Mutating a minibinder against a Propionibacteriaceae polyketide cyclase family protein

The target was a Propionibacteriaceae protein of the polyketide cyclase / dehydrase and lipid transport family, or possibly one domain of it: MYRLSVDVWSPASPEQIWDVLLDWRGQHRWIPFTSVEVVEGTGYDVGDRVLAVSRPGPGRRQRGLVDRMRLTRVIPGHLLEVEHLGPQFRGRGEFKLVVAEGPSCTGTTIRCTEDVTGPLLVVRAAALAGPVVRPLLARSLRTLSEVALRSSTPGAAGRAS

The starting design was a minibinder of 63 residues: MANQGHAVMPFTMMLIKKGKKRLKRLEARAEAGEGTEALLQEIEELKEDIKQSEEIVDHYLNN

The predicted pose of the binder on its target:
Amino acid sequence: MYRLSVDVWSPASPEQIWDVLLDWRGQHRWIPFTSVEVVEGTGYDVGDRVLAVSRPGPGRRQRGLVDRMRLTRVIPGHLLEVEHLGPQFRGRGEFKLVVAEGPSCTGTTIRCTEDVTGPLLVVRAAALAGPVVRPLLARSLRTLSEVALRSSTPGAAGRAS
Amino acid sequence: MANQGHAVMPFTMMLIKKGKKRLKRLEARAEAGEGTEALLQEIEELKEDIKQSEEIVDHYLNN
């Protein structure tokens, strides 16, 4: 098993971030070239299944990642845990949202943790990729924060919560 | 995170190549008469790990 964890602070509230995080069809807003569908259930409950397909860029014939997920813990505004069922990645993913003071205001620490399991060569590859993956994941979490803040602009705030 | 997985695939391909080279060396040792139970088990485990890792890469390349 290989574990990777990244924290990003956001001035958005846990609820603002949660609304974006659980908007599966809108995930492309913070992870480009990614299509996400709820394939069993509502996408908000333990046991529900979610399918993500991610491509490295635009086009019909590019390489793709398929990530089959099952929700294993859902604590609104606080914790989302999934199991990765393959085929490329098996293991566990987690988003944790904790109220935290920042430089300008009280906001939220967004913690993303990925536990990678599978063939030993794949687990070792994930560990070697860590220095590349960490900054990419941190960028994605910063974009998640930006999307959450956009959804809370004065014209949007009364509708989003 | 699906987007981050794209970075893992080149390392997986590299480790498969290195694993195949190691497998050839282990098999040569077994053929030369150094085939202990431990060596033969290591060969079988490495073969299975390479096979499963190649299936993952193939899924990525053909998806």

The site centred on a largely hydrophobic helical stretch of the target, from Leu120 to Leu137, and took in strand and loop residues around Ser54, Leu65 and Gln88. The binder's first helix lay along that stretch, while its second ran from the target's Pro119 toward Gly64.

All structures and effects described here came from computational prediction, and none was confirmed by experiment. Each mutant was made from, and compared with, the best design so far, called the incumbent. Mutated positions always belong to the binder.

The first mutant changed histidine 6 to leucine and was predicted to bind more weakly. In the first helix, His6 had hydrogen-bonded to the side chain and backbone of the target's Ser54 and rested against Arg55, Pro56 and Leu65. Leucine only touched Ser54, and the binder's Val8 and Met9 lost the target's Phe89. The site seemed to need the polar ring, whose bonds a hydrocarbon side chain cannot supply.

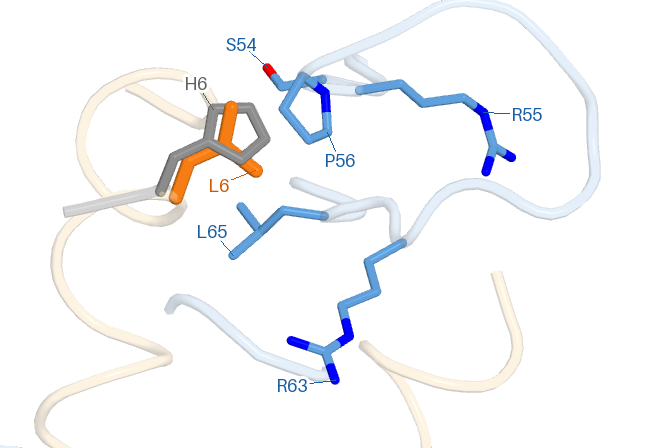
Histidine 6 to leucine near the target's Ser54, Arg55, Pro56 and Leu65, with the old side chain gray, the new one orange and target residues blue. In every panel, a dashed line is a polar contact in that particular model; only those that persist from model to model count as bonds in the text.

Changing tyrosine 60 to phenylalanine, late in the second helix, also weakened predicted binding. Tyrosine had lain against the target's Gly64 and Leu65, whereas phenylalanine kept only Leu65, and contacts fell away near the binder's N-terminus. The hydroxyl may have helped seat the ring, although it showed no hydrogen bond.

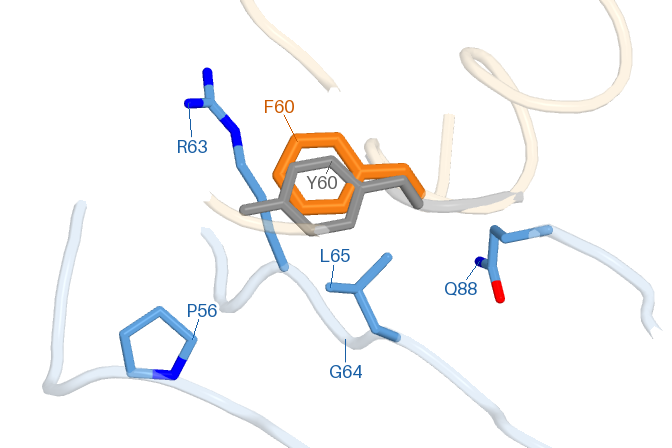
Tyrosine 60 to phenylalanine beside the target's Gly64, Leu65 and Gln88.

A double mutant, leucine 15 to phenylalanine with aspartate 49 to glutamate, was predicted to bind far more weakly. Leu15 had nestled among the target's Leu121, Arg124, Ala125 and Leu128, and Asp49 had hydrogen-bonded to the backbone of the target's Leu120 and Leu121. The mutant could not be placed reliably. Either larger side chain might have spoiled a close fit.

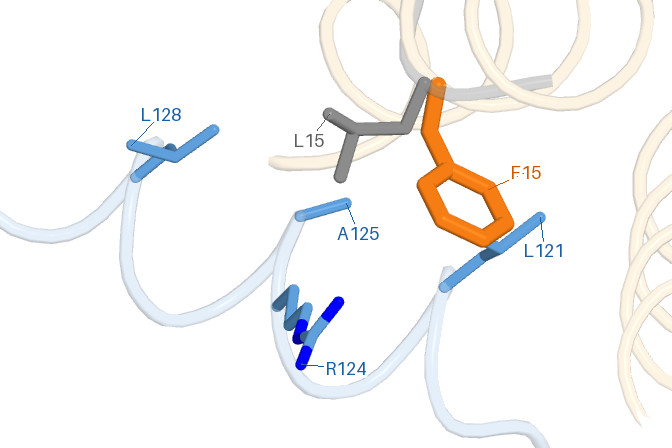
Leucine 15 to phenylalanine, overlaid on the earlier design's pose, with the target's Leu121, Arg124, Ala125 and Leu128.

Asparagine 63 to alanine, at the C-terminus, left predicted binding about the same. A backbone hydrogen bond to the target's Arg55 gave way to a glancing contact with its Arg63, which suggested that this terminal bond contributed little. The incumbent kept asparagine.

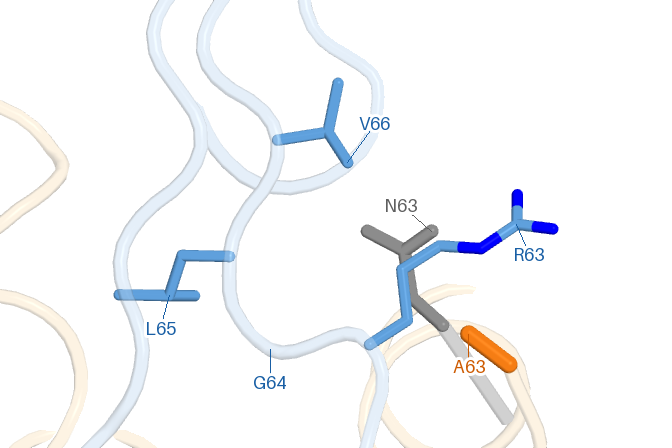
Asparagine 63 to alanine near the target's Arg63, Gly64, Leu65 and Val66.

With tyrosine 60 changed to glycine, the design was predicted to bind more weakly. Firm contact with the target's Gly64 and Leu65 dwindled to a light brush against that region. Glycine removes the side chain and tends to loosen helices, but since phenylalanine had also fallen short, the whole tyrosine appeared to matter.

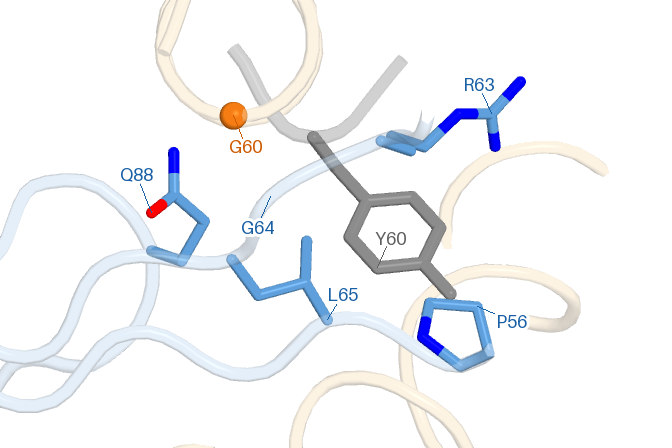
Tyrosine 60 to glycine with the target's Arg63, Gly64, Leu65 and Gln88.

The next mutant combined phenylalanine 11 to alanine with threonine 12 to valine, and it was predicted to bind more tightly. In the first helix, Phe11 had spanned the target's Ala125, Leu128 and Ala129, while alanine met only Ala125. Thr12 had grazed the target's Val122 and Ala125, and valine, with a methyl in place of the hydroxyl, settled against both. The binder's Tyr60 also reached the target's Gln88. Less crowding, a better hydrophobic match or both could have been responsible. Both mutations passed into the new incumbent.

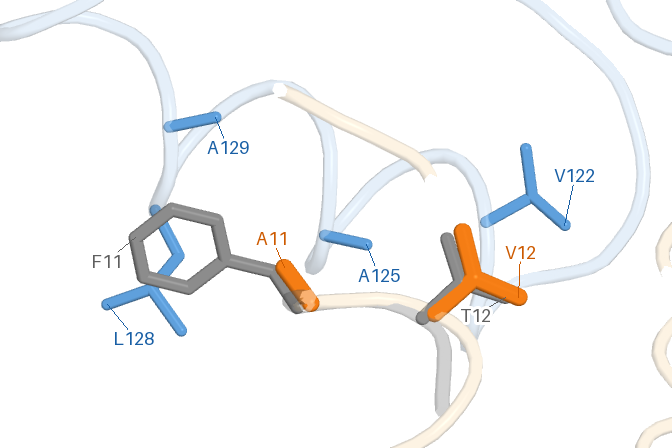
Phenylalanine 11 to alanine and threonine 12 to valine facing the target's Val122, Ala125, Leu128 and Ala129.

Predicted binding weakened when glutamine 52 was changed to glutamate in the second helix. Both residues leaned on the target's Pro119, so the contacts did not explain the result. One possibility was the cost of holding a charge against a nonpolar ring.

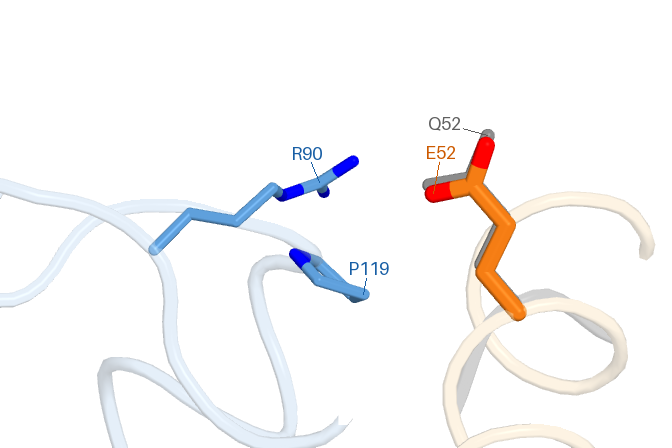
Glutamine 52 to glutamate near the target's Arg90 and Pro119.

Histidine 6 to tryptophan, together with serine 53 to phenylalanine, gave a mutant predicted to bind far more weakly. No dependable bound arrangement emerged. Large rings had replaced both the partner of the target's Ser54 and a small second-helix residue lying against its Leu121, so crowding was plausible at either place.

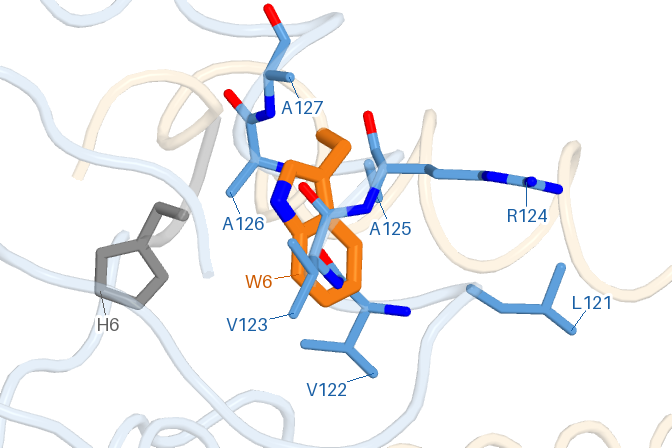
Histidine 6 to tryptophan, overlaid on the earlier design's pose, with target residues Leu121 through Ala127.

Returning alanine 11 to phenylalanine, with Val12 retained, weakened predicted binding. The ring regained the target's Leu128 and Ala129 alongside Ala125, yet the wider contact brought no benefit. This mutant isolated position 11 and showed that alanine was preferred in its own right, perhaps because it let the helices sit closer. The separate contribution of Val12 remained unknown.

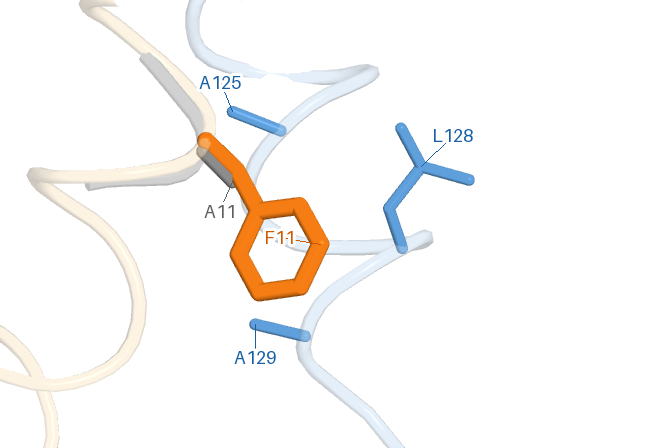
Alanine 11 to phenylalanine against the target's Ala125, Leu128 and Ala129.

A mutant carrying alanine 11 to valine and glutamate 37 to proline was predicted to bind about as tightly as the incumbent. Valine touched the target's Leu128 as well as Ala125, while the binder's Val8 lost the target's Ala129. Position 37, early in the second helix, had no lasting contact with the target in either form. A modest increase in size at position 11 seemed tolerable in this pairing, but neither mutation was kept.

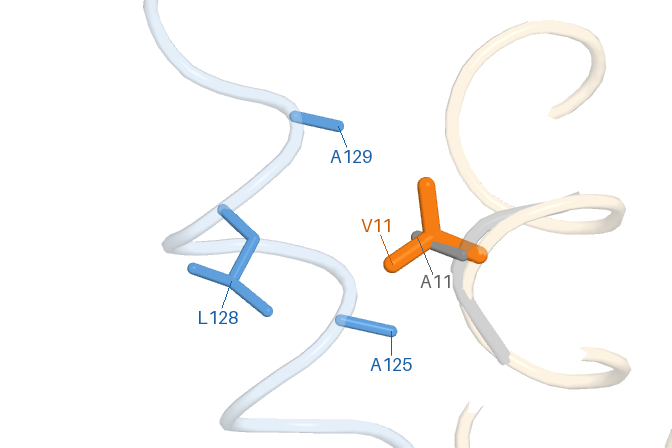
Alanine 11 to valine against the target's Ala125, Leu128 and Ala129.

Methionine 1 to leucine came with methionine 14 to serine, and the mutant was predicted to bind more weakly. At the N-terminus, leucine touched the target's Trp30, Ile31 and Phe95, just as methionine did in the incumbent. Serine gave up a faint contact with the target's Leu128, and the binder's His6 no longer pressed against the target's Ser54. The altered shape at position 1 or serine's lower helix propensity could have been the cause.

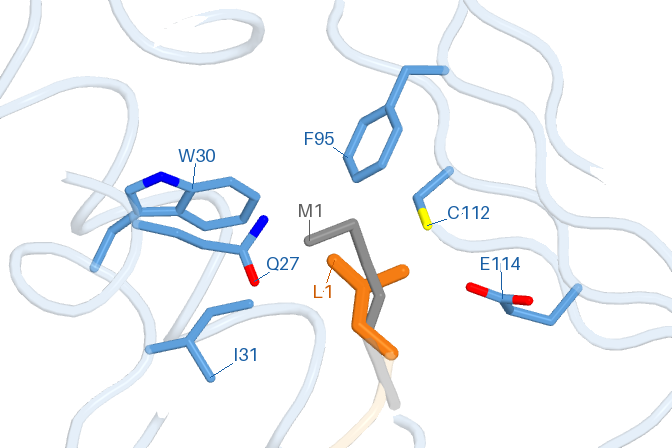
Methionine 1 to leucine among the target's Trp30, Ile31 and Phe95.

Pairing serine 53 to phenylalanine with asparagine 63 to tyrosine made predicted binding far weaker. The old residues had met the target's Leu121 and Arg55, respectively, but the mutant's placement was too uncertain to assign new contacts. Both mutants containing Phe53 had now suffered large losses, which cast suspicion on bulk beside Leu121, although that mutation had not been tested alone.

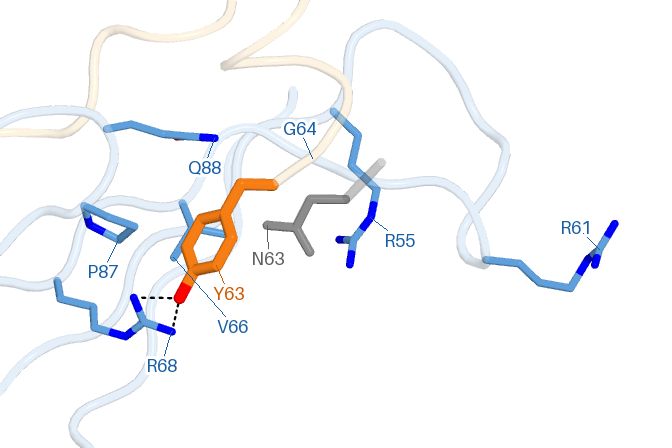
Asparagine 63 to tyrosine with the target's Arg55, Gly64, Val66 and Gln88.

Glutamine 4 to glutamate made no appreciable difference to predicted binding. Early in the first helix, glutamate preserved the hydrogen bond to the target's Ser140 and the contacts with Val133 and Leu137, and added Leu136. The binder's His6 meanwhile lost the target's Arg55. Similar shape and a hydrogen-bond acceptor apparently sufficed here, and Gln4 stayed.

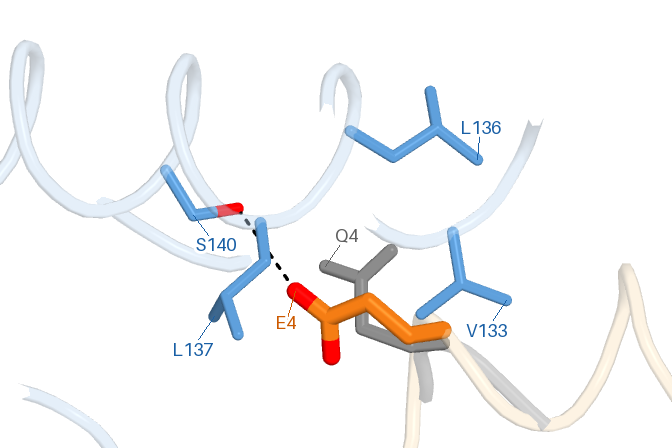
Glutamine 4 to glutamate beside the target's Val133, Leu136, Leu137 and Ser140.

The mutant changing methionine 1 to phenylalanine was predicted to bind more weakly. The ring stayed with the target's Phe95 but left Trp30 and Ile31 for Met69, Val82 and His84. A flexible, unbranched chain may have fitted this hydrophobic patch more easily than a rigid ring.

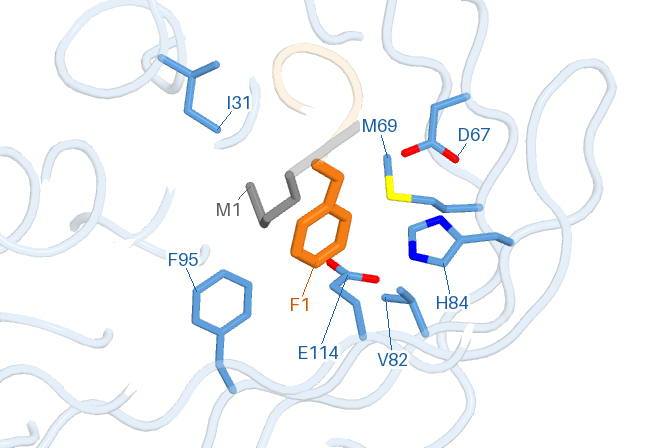
Methionine 1 to phenylalanine among the target's Ile31, Met69, Val82, His84 and Phe95.

Aspartate 49 to asparagine and leucine 61 to arginine, both in the second helix, together weakened predicted binding. Asparagine still lay against the target's Pro119, Leu120 and Leu121 and bonded to the backbone of Leu121, but the bond to Leu120 was gone. A carboxylate suits the exposed backbone NH groups at the start of a helix, and an amide probably capped them less well. However, Arg61 also made only slight contact with the target's Arg63, where leucine had packed, so repulsion between like charges was another candidate.

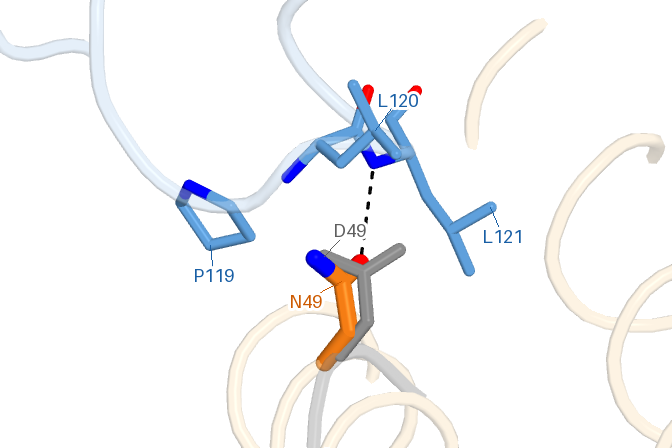
Aspartate 49 to asparagine at the target's Pro119, Leu120 and Leu121.

When alanine 11 was changed to isoleucine, the design was predicted to bind more weakly. Like phenylalanine, isoleucine extended beyond the target's Ala125 to Leu128 and Ala129, and the binder's Val8 lost Ala129. The series suggested a size limit, with valine tolerated and larger side chains interfering with the fit of the helices.

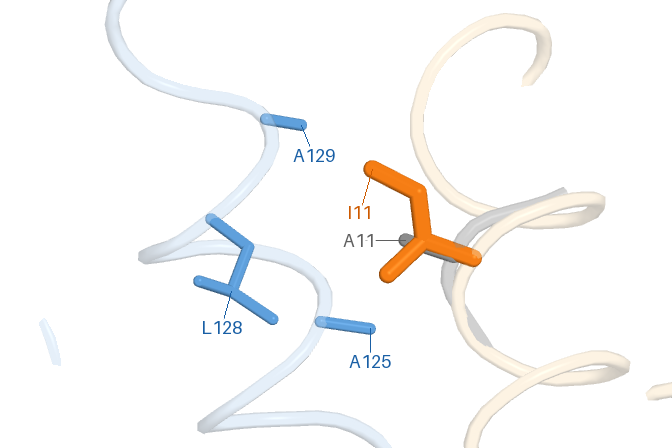
Alanine 11 to isoleucine against the target's Ala125, Leu128 and Ala129.

Predicted binding was essentially unchanged by glutamate 27 to glutamine. This position, late in the first helix, made no persistent contact with the target before or after, so its charge presumably mattered little. The mutation was not carried forward.

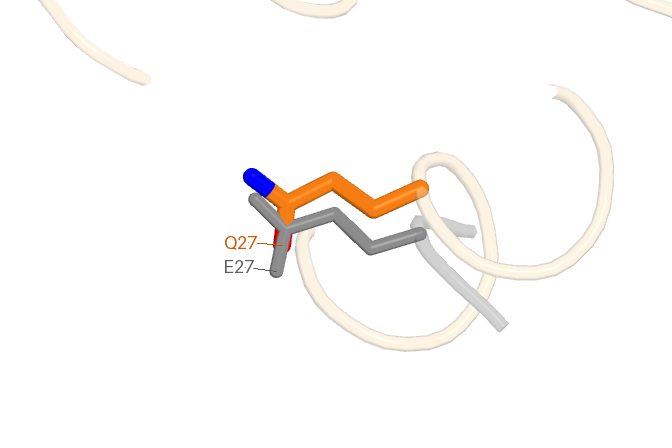
Glutamate 27 to glutamine, with no target residue near enough to be drawn.

Histidine 59 to serine, near the end of the second helix, produced a mutant predicted to bind more tightly. Histidine had simply rested on the target's Pro87. Serine kept that contact and hydrogen-bonded to the target's Gln88 through both its backbone and its side chain, while the binder's Asn63 gained a bond to the backbone of the target's Gly64. The small polar residue probably let this end of the helix draw nearer to the loops. This mutant became the incumbent.

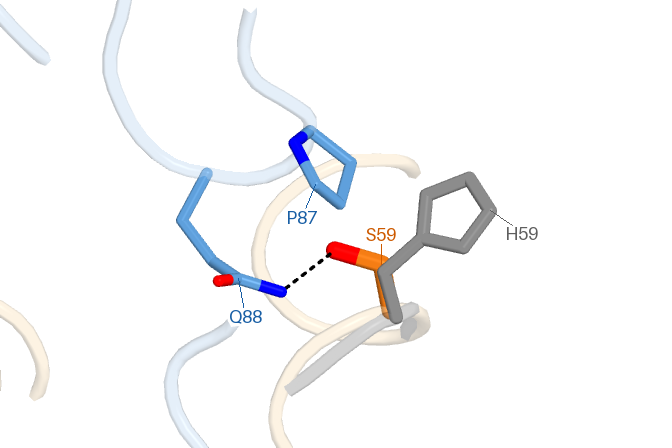
Histidine 59 to serine beside the target's Pro87 and Gln88.

That incumbent was the best design overall, and it was predicted to bind far more tightly than the starting design. It carried phenylalanine 11 to alanine, threonine 12 to valine and histidine 59 to serine: MANQGHAVMPAVMMLIKKGKKRLKRLEARAEAGEGTEALLQEIEELKEDIKQSEEIVDSYLNN

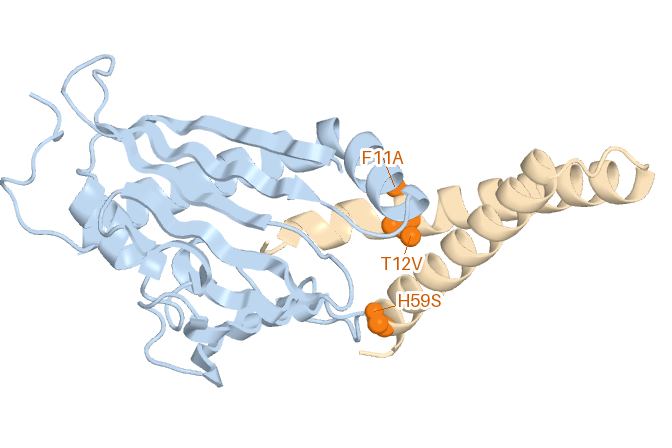
The whole final complex, with the target pale blue, the binder pale orange and the side chains that differ from the start as orange spheres.

Taken together, the predictions favored compact nonpolar side chains along the target's helical stretch. The binder's Val8, Ala11, Val12 and Leu15 surrounded the target's Ala125, with Val8 and Met9 also covering its Phe89. Position 11 did best with alanine, or at most valine. On the second helix, the favored set was aspartate at 49 to cap the target's backbone at Leu120 and Leu121, neutral glutamine at 52 and small serine at 53, although the evidence for 49 and 53 came only from double mutants. The untested Ile56 bridged the target's Gln88 and Pro119.

Toward the strands and loops, the predictions favored side chains with polar groups: histidine at 6 for the target's Ser54, serine at 59 for its Gln88, and tyrosine at 60 against its Gly64 and Leu65. Methionine was preferred at position 1, though it was not among the final design's interface contacts, while positions 4, 27 and 63 tolerated the single mutations tried. The changes to avoid, on these predictions, were bulk at 11 and probably 53, a negative charge at 52, and loss of the polar groups at 6 and 60. Touching more of the target did not by itself bring tighter predicted binding.